A binder for this site must cover a broad hydrophobic surface, satisfy the backbone hydrogen bonds of an exposed strand edge, and accommodate the lysines and arginines around both. The target is a viral histone-like protein from Planctomycetota.

Target sequence: MLTAIPHRKQLFFTHTKDFYMAKAAAPKPPTKTEIFARIAEATSLTKKDVDAVFRALTDEIAKELSTSGSGQFTLPGLAKILVQHQDAKPKRKVRNPGTGEMQWADPKPASRKVKVRPLKALKDMA

Starting minibinder, 68 residues: SISEKEIMAIFNAVIAMIAFRKGRMTAREAEDYLNDFVREEGMYNMTVTVEETEDGKDIDVTIVIEDQ

The two are predicted to dock like this:
Amino acid sequence: MLTAIPHRKQLFFTHTKDFYMAKAAAPKPPTKTEIFARIAEATSLTKKDVDAVFRALTDEIAKELSTSGSGQFTLPGLAKILVQHQDAKPKRKVRNPGTGEMQWADPKPASRKVKVRPLKALKDMA
Amino acid sequence: SISEKEIMAIFNAVIAMIAFRKGRMTAREAEDYLNDFVREEGMYNMTVTVEETEDGKDIDVTIVIEDQ
């Protein structure tokens, strides 16, 4: 179970009013193992069950964000994930406007641009 | 195809959005956190940018992943 306790590892950052020990750095976020253990305890599932659910969720996300997928996935109520796949551009000839002669343009590697946008339930979280 | 580590970066982006909304993190801090996460995980082909929405109440996160 994740908690909102200040300086706890349940959240990536916590804000504390008393700034214990003059720390400047936020608490470390919990590890995957710690989160899975908390979820298992909160739901009365085994850690193995929680891991299986997470793997299935990961597979669904990967499927939809692949080149053969829709290019988007909704984490219900939390966020919408969108991907744009940009193909590599090979070295190509372009016309020099000053001379009229063809010349080579530099290649560009393939890339993926992933956007994550908040949805209503995330916006309503206190 | 997208890897588990890349998906973990997306999950951490959602965490940063929550922290921003609760006033526990600025947009700059969220960007630094997410880039530090991808660096610590060895994902040097990834760069994260964070922008506040027009109303300033939320952040949008963009992750650029160069394929090698």
């Amino acid at each position: 179970m994740l908690t909102a306790i200040p300086h706890r590892k349940q959240l990536f950052f916590t804000h504390t009013k008393d700034f214990y020990m003059a720390k400047a750095a936020a608490p470390k976020p919990p590890t995957k193992t710690e989160i899975f253990a908390r979820i298992a305890e909160a739901t009365s599932l085994t850690k193995k069950d929680v891991d299986a659910v997470f793997r299935a969720l990961t597979d669904e996300i990967a499927k939809e964000l692949s080149t053969s997928g829709s290019g988007q996935f909704t984490l219900p109520g939390l966020a919408k994930i969108l991907v744009q796949h940009q193909d590599a551009k090979p070295k190509r000839k372009v016309r020099n406007p000053g001379t009229g002669e063809m010349q080579w343009a530099d290649p560009k590697p393939a890339s993926r641009k992933v956007k994550v946008r908040p949805l209503k339930a995330l916006k309503d979280m206190a | 195809s997208i890897s588990e580590k890349e998906i973990m970066a997306i999950f951490n982006a959602v965490i940063a959005m929550i922290a921003f909304r609760k006033g526990r993190m600025t947009a700059r801090e969220a960007e630094d956190y997410l880039n530090d996460f991808v660096r610590e995980e060895g994902m040097y082909n990834m760069t994260v940018t964070v922008e506040e929405t027009e109303d300033g109440k939320d952040i949008d996160v963009t992750i650029v992943i160069e394929d090698q």

Every structure and binding outcome here comes from computation, not from experiment. In the starting model, the binder's first helix lies across the hydrophobic surface, and its second strand pairs with target residues Arg112 to Val116. Each mutant is made from the parent sequence, meaning the best design so far, and replaces it only if predicted to bind better.

## Mutant 1: Lys22Arg

Binder Lys22, at the end of the first helix, rests against target Ala126. In silico, the affinity of Lys22Arg is on par with that of the parent sequence. The arginine only grazes target Met125, so the swap appears to preserve the charge while adding little contact.

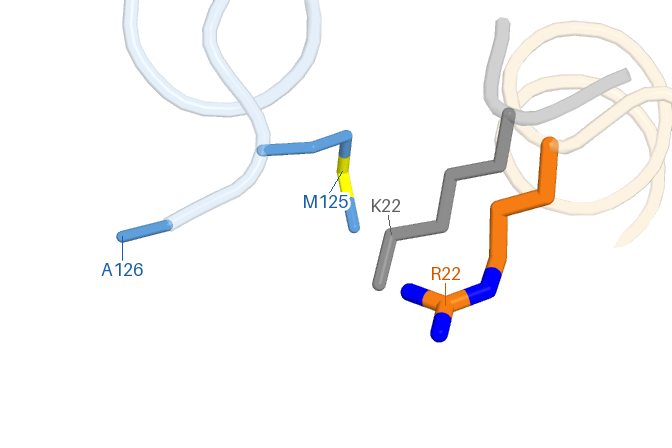
Lys22Arg is shown with the old side chain in gray, the new one in orange, and target Met125 and Ala126 in blue. The close-ups each come from a single predicted structure, whose polar contacts are dashed; the text follows the consensus of the predictions, so the two can differ.

## Mutant 2: Glu6Tyr

Binder Glu6, in the first helix, forms a salt bridge with target Arg112. Compared with the parent sequence, Glu6Tyr produces looser predicted binding. The tyrosine lies against target Val114, but this nonpolar contact probably cannot repay the loss of the charge pair.

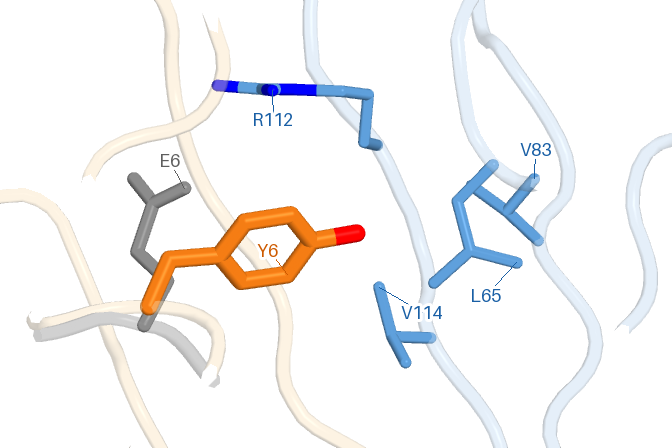
Glu6Tyr is shown with target Leu65, Val83, Arg112 and Val114.

## Mutant 3: Val61Ser

Binder Val61, in the second strand, shares a backbone hydrogen bond with target Val116. With Val61Ser, affinity is expected to stay put. The binder shifts in its site but keeps the bond, which involves only main-chain atoms and so may tolerate a smaller side chain.

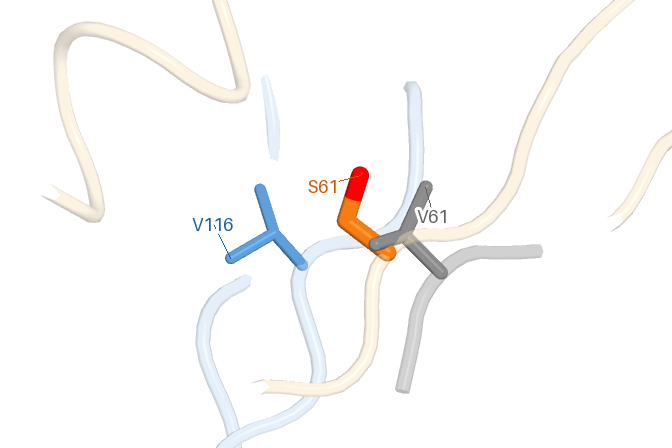
Val61Ser is shown with target Val116.

## Mutant 4: Asp58Trp

Binder Asp58 sits in a loop against target Pro118 and Lys123. The binder is modified through Asp58Trp, and its computed affinity holds steady. The tryptophan contacts target Pro118 and Leu122, while binder Met17 loses Leu122 and binder Arg21 loses its hydrogen bond to the Lys123 backbone. Gains and losses plausibly cancel.

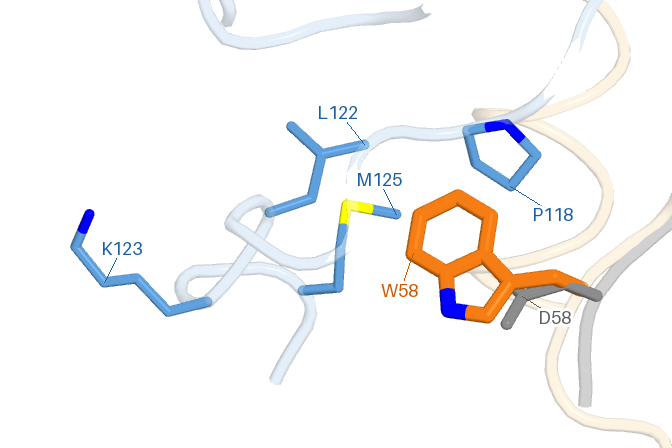
Asp58Trp is shown with target Pro118, Leu122, Lys123 and Met125.

## Mutant 5: Ile10Met + Met17Ile + Val61Met

In the binder's first helix, Ile10 touches target Ile81 and Val114, and Met17 spans target Val116, Arg117, Pro118 and Leu122. Binder Val61 pairs with Val116. When the three changes are tried together, binding drops, per the model.

Met10 keeps the same partners, but Ile17 reaches only Pro118, Met61 loses the backbone hydrogen bond, and the binder shifts. Shorter reach at position 17 and weaker strand pairing are both plausible causes, although no change is isolated.

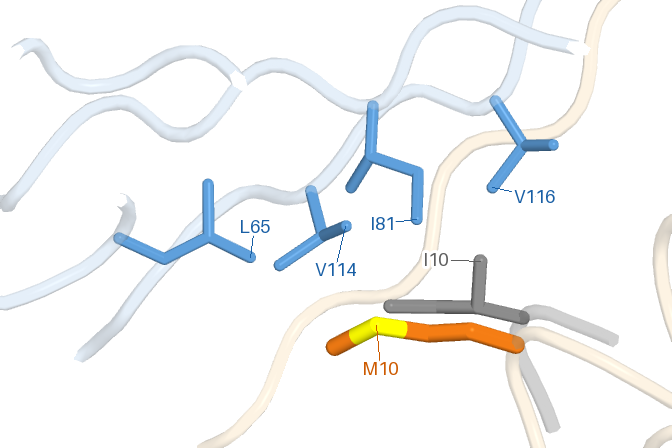
Ile10Met is shown with target Leu65, Ile81, Val114 and Val116.

## Mutant 6: Lys22Ser

Lys22Ser shortens and neutralizes the binder side chain that meets target Ala126. In silico, the mutant's affinity matches that of the parent sequence. The serine makes only glancing contact with Ala126, and binder Met17 loses target Leu122. The lysine's length and charge seem to contribute little.

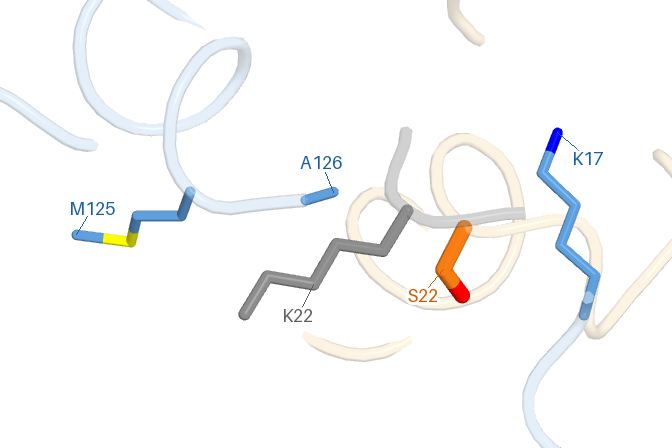
Lys22Ser is shown with target Lys17, Met125 and Ala126.

## Mutant 7: Ile65Trp

Binder Ile65, in the second strand, lies against target Arg112 and shares a backbone hydrogen bond with it. Relative to the parent sequence, Ile65Trp gives looser modelled binding. The tryptophan keeps both interactions and adds target Val114, but the binder moves and its Ile2 loses target Ala62. The bulky ring may fit only at the expense of the surrounding interface.

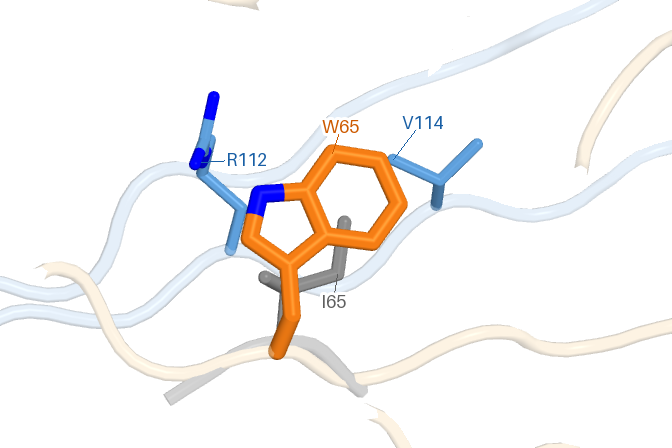
Ile65Trp is shown with target Arg112 and Val114.

## Mutant 8: Val61Ile

Val61Ile adds one carbon to the binder strand residue paired with target Val116. With this change, affinity is predicted to stay where it is. The backbone bond persists and the isoleucine finds no new partner, as might be expected for two similar residues that both favor strands.

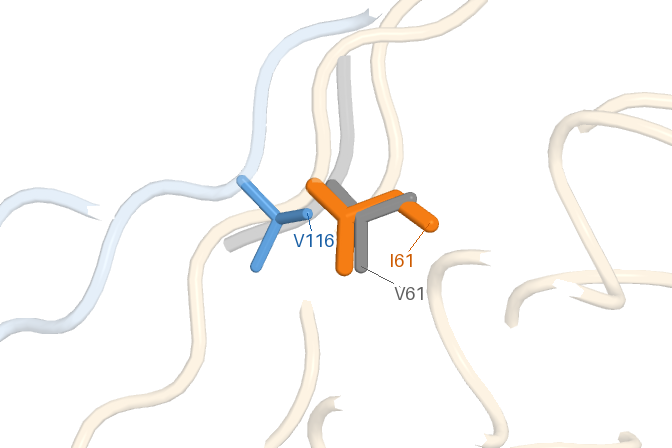
Val61Ile is shown with target Val116.

## Mutant 9: Ile2Phe

Binder Ile2, just ahead of the first helix, touches target Ala62 and Leu65. The binder is altered by Ile2Phe, and its predicted affinity rises. The phenylalanine retains these helical partners and also reaches Val83, Arg112 and Val114 on the target's strands. Its ring likely fills the space between helix and strands more completely. This mutant becomes the parent sequence.

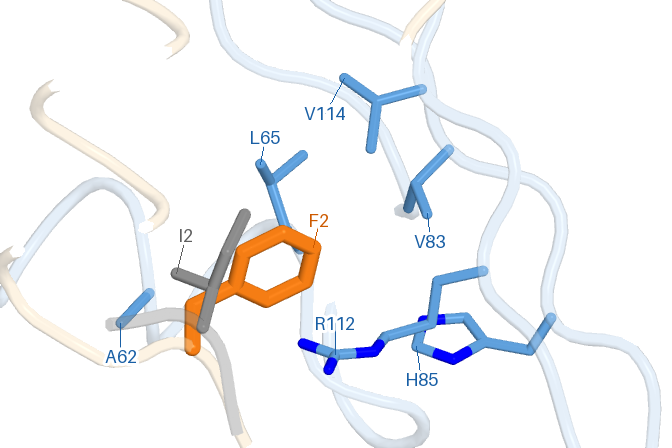
Ile2Phe is shown with target Ala62, Leu65, Val83, His85, Arg112 and Val114.

## Mutant 10: Ile10Phe

Binder Ile10 contacts target Ile81 and Val114 from the first helix. When Ile10Phe is tried, binding holds steady, per the model. The ring keeps both partners and adds target Leu65. Binder Phe2 already covers that leucine, which may explain why the extra contact brings no clear benefit.

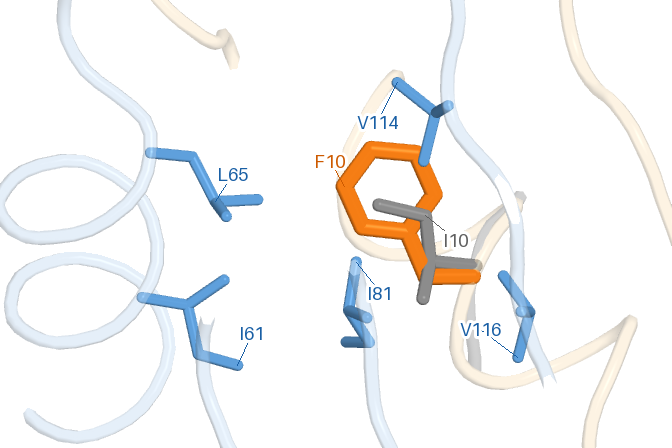
Ile10Phe is shown with target Ile61, Leu65, Ile81, Val114 and Val116.

## Mutant 11: Ile15Met + Arg21Ala + Lys22Ala

All three changes lie in the binder's first helix. In the parent sequence, Ile15 touches target Ile35, Arg21 lies along target Lys123 and hydrogen-bonds to its backbone, and Lys22 skims target Ala126. In silico, the mutant's affinity improves over the parent sequence.

Met15 meets target Pro30, both alanines hardly reach Ala126, and binder Val14 gains target Leu78. The flexible methionine may fit better, and removing two positive charges may ease repulsion from this basic target despite the lost hydrogen bond. The contributions cannot be separated, and all three changes are carried forward.

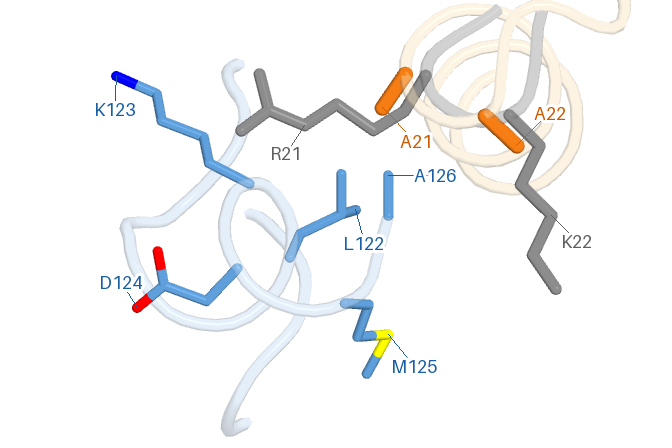
Arg21Ala + Lys22Ala is shown with target Leu122, Lys123, Asp124, Met125 and Ala126.

## Mutant 12: Glu6Lys + Met15Val + Asp32Asn

Binder Glu6 pairs with target Arg112, binder Met15 touches target Pro30, and Asp32 in the binder's second helix has no stable target contact. Against the parent sequence, the combination produces looser predicted binding.

Lys6 puts a positive charge beside Arg112, and neither Val15 nor Asn32 holds a target contact. The charge reversal is a likely cause, consistent with Glu6Tyr, but the lost packing at position 15 may also matter.

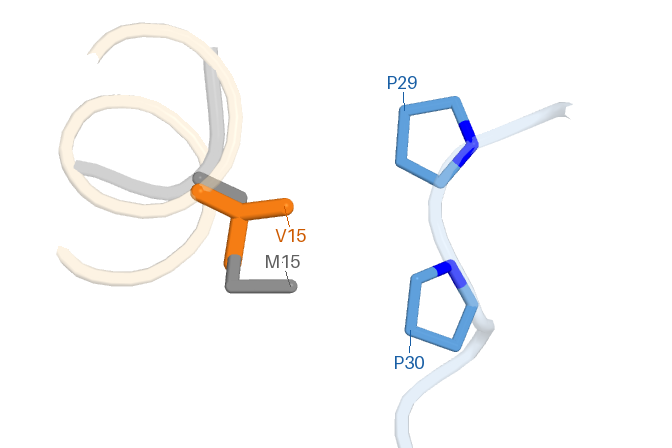
Met15Val is shown with target Pro29 and Pro30.

## Mutant 13: Asp60Glu

Binder Asp60, in the second strand, lies just within reach of target Val116, Arg117 and Pro118. With Asp60Glu, affinity is expected to remain level. The longer side chain rests against Arg117 without forming a salt bridge, which may be why it adds little.

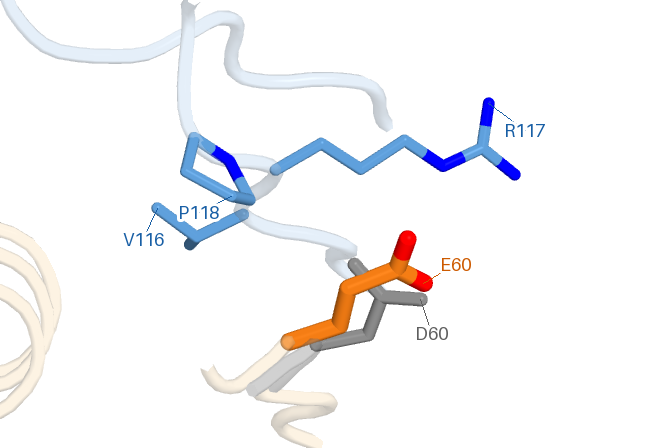
Asp60Glu is shown with target Val116, Arg117 and Pro118.

## Mutant 14: Val61Ile

Val61Ile is now made in the updated parent sequence, where binder Val61 still pairs with target Val116. The modified binder's computed affinity holds steady. The backbone bond is again preserved, supporting the inference that this position works mainly through its main chain.

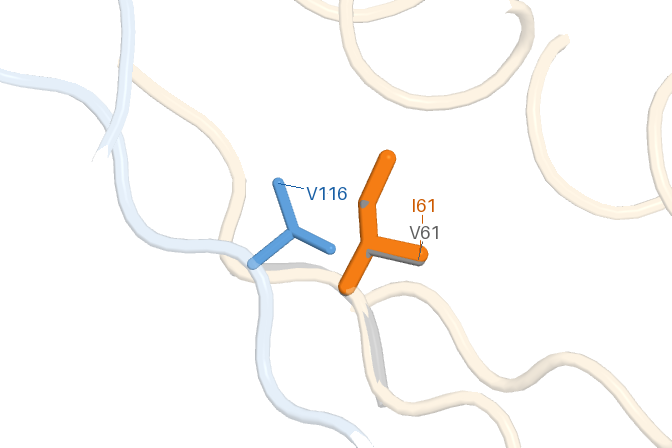
Val61Ile is shown beside target Val116.

## Mutant 15: Asp58Gly

Asp58Gly removes the binder loop side chain that contacts target Pro118 and Lys123. When it is tried, binding rises, per the model. The glycine scarcely meets either residue, but binder Met15, Ile18 and Tyr33 gain contacts with target Pro29, Met125 and Lys28, respectively.

Loss of charge alone is an unlikely explanation, since Asp58Trp also removes it, albeit in an earlier parent sequence. Glycine's backbone freedom may instead let the binder settle more closely elsewhere. The change is carried forward.

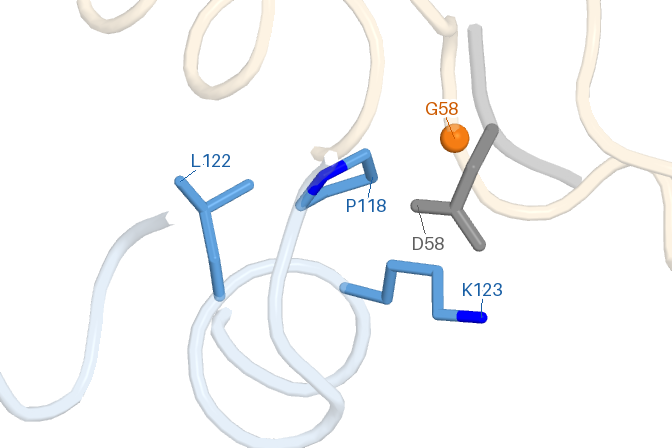
Asp58Gly is shown with target Pro118, Leu122 and Lys123.

## Mutant 16: Glu66Gln

Binder Glu66, at the end of the second strand, touches target Pro109. In silico, Glu66Gln is on par with the parent sequence in affinity. The glutamine only brushes target Pro109, Ala110 and Ser111, suggesting that neither the charge nor this peripheral contact matters much.

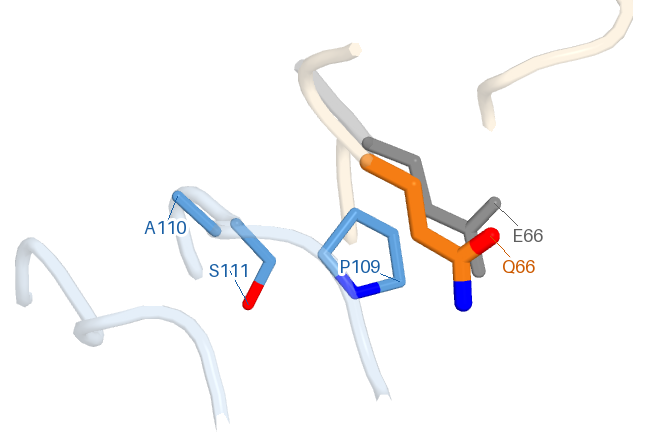
Glu66Gln is shown with target Pro109, Ala110 and Ser111.

## Mutant 17: Lys57Gln

Binder Lys57 lies in a loop against target Lys123. Compared with the parent sequence, Lys57Gln produces equivalent predicted binding. The glutamine keeps that contact, while binder Met15 loses target Pro29 and binder Tyr33 loses target Lys28. Any relief of charge repulsion may be small or offset by these losses.

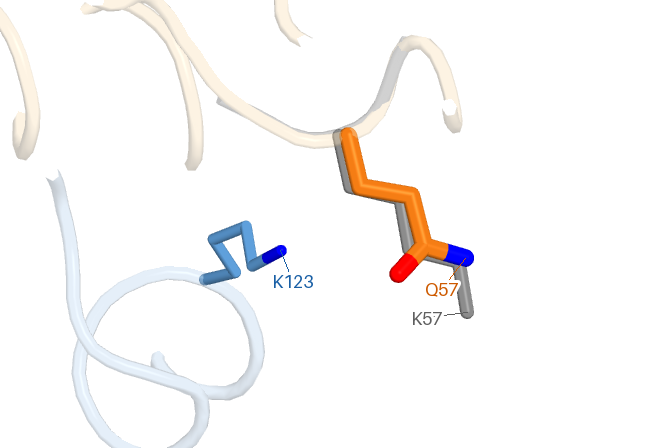
Lys57Gln is shown with target Lys123.

## The best design and what the target favors

The best design carries Ile2Phe + Ile15Met + Arg21Ala + Lys22Ala + Asp58Gly. Its predicted binding is far better than that of the starting design, and its interface is modelled with confidence.

Final sequence: SFSEKEIMAIFNAVMAMIAFAAGRMTAREAEDYLNDFVREEGMYNMTVTVEETEDGKGIDVTIVIEDQ

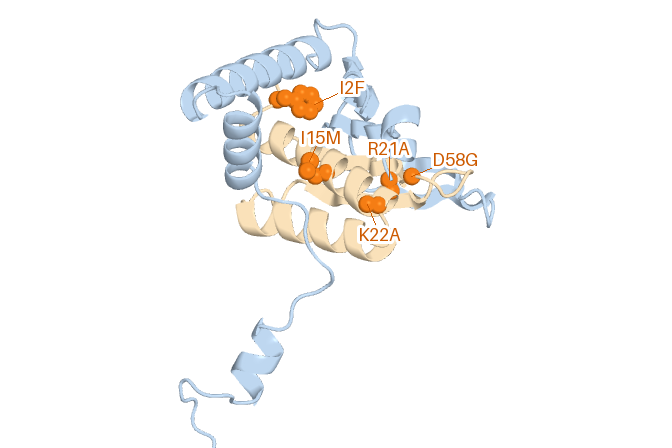
The final complex is shown with the target in pale blue, the binder in pale orange, and side chains that differ from the start as orange spheres.

The predictions favor a continuous hydrophobic face along the binder's first helix, preceded by an aromatic ring at position 2 that bridges the target's helix and strands. Binder Ile7 and Phe11, which are never varied, cover the target helix around Phe54 and Ile61. Position 10 accepts isoleucine or phenylalanine against target Ile81 and Val114. Long, flexible methionines appear to suit positions 15 and 17, and alanines suit 21 and 22, although these preferences rest on combined changes.

On the polar side, the models favor an acidic residue at binder position 6 opposite target Arg112, and intact backbone pairing from binder positions 61, 63, 65 and 67 to target Val116, Val114, Arg112 and Ala110. Position 61 accepts valine, isoleucine or serine, and glycine is preferred in the loop at 58. Conservative changes at 57, 60 and 66 make little predicted difference.

The predictions disfavor giving up the salt bridge at position 6, placing tryptophan at 65, and combinations that shorten either methionine or disrupt the strand pairing. Added bulk is favored only where there appears to be room for it, as at position 2.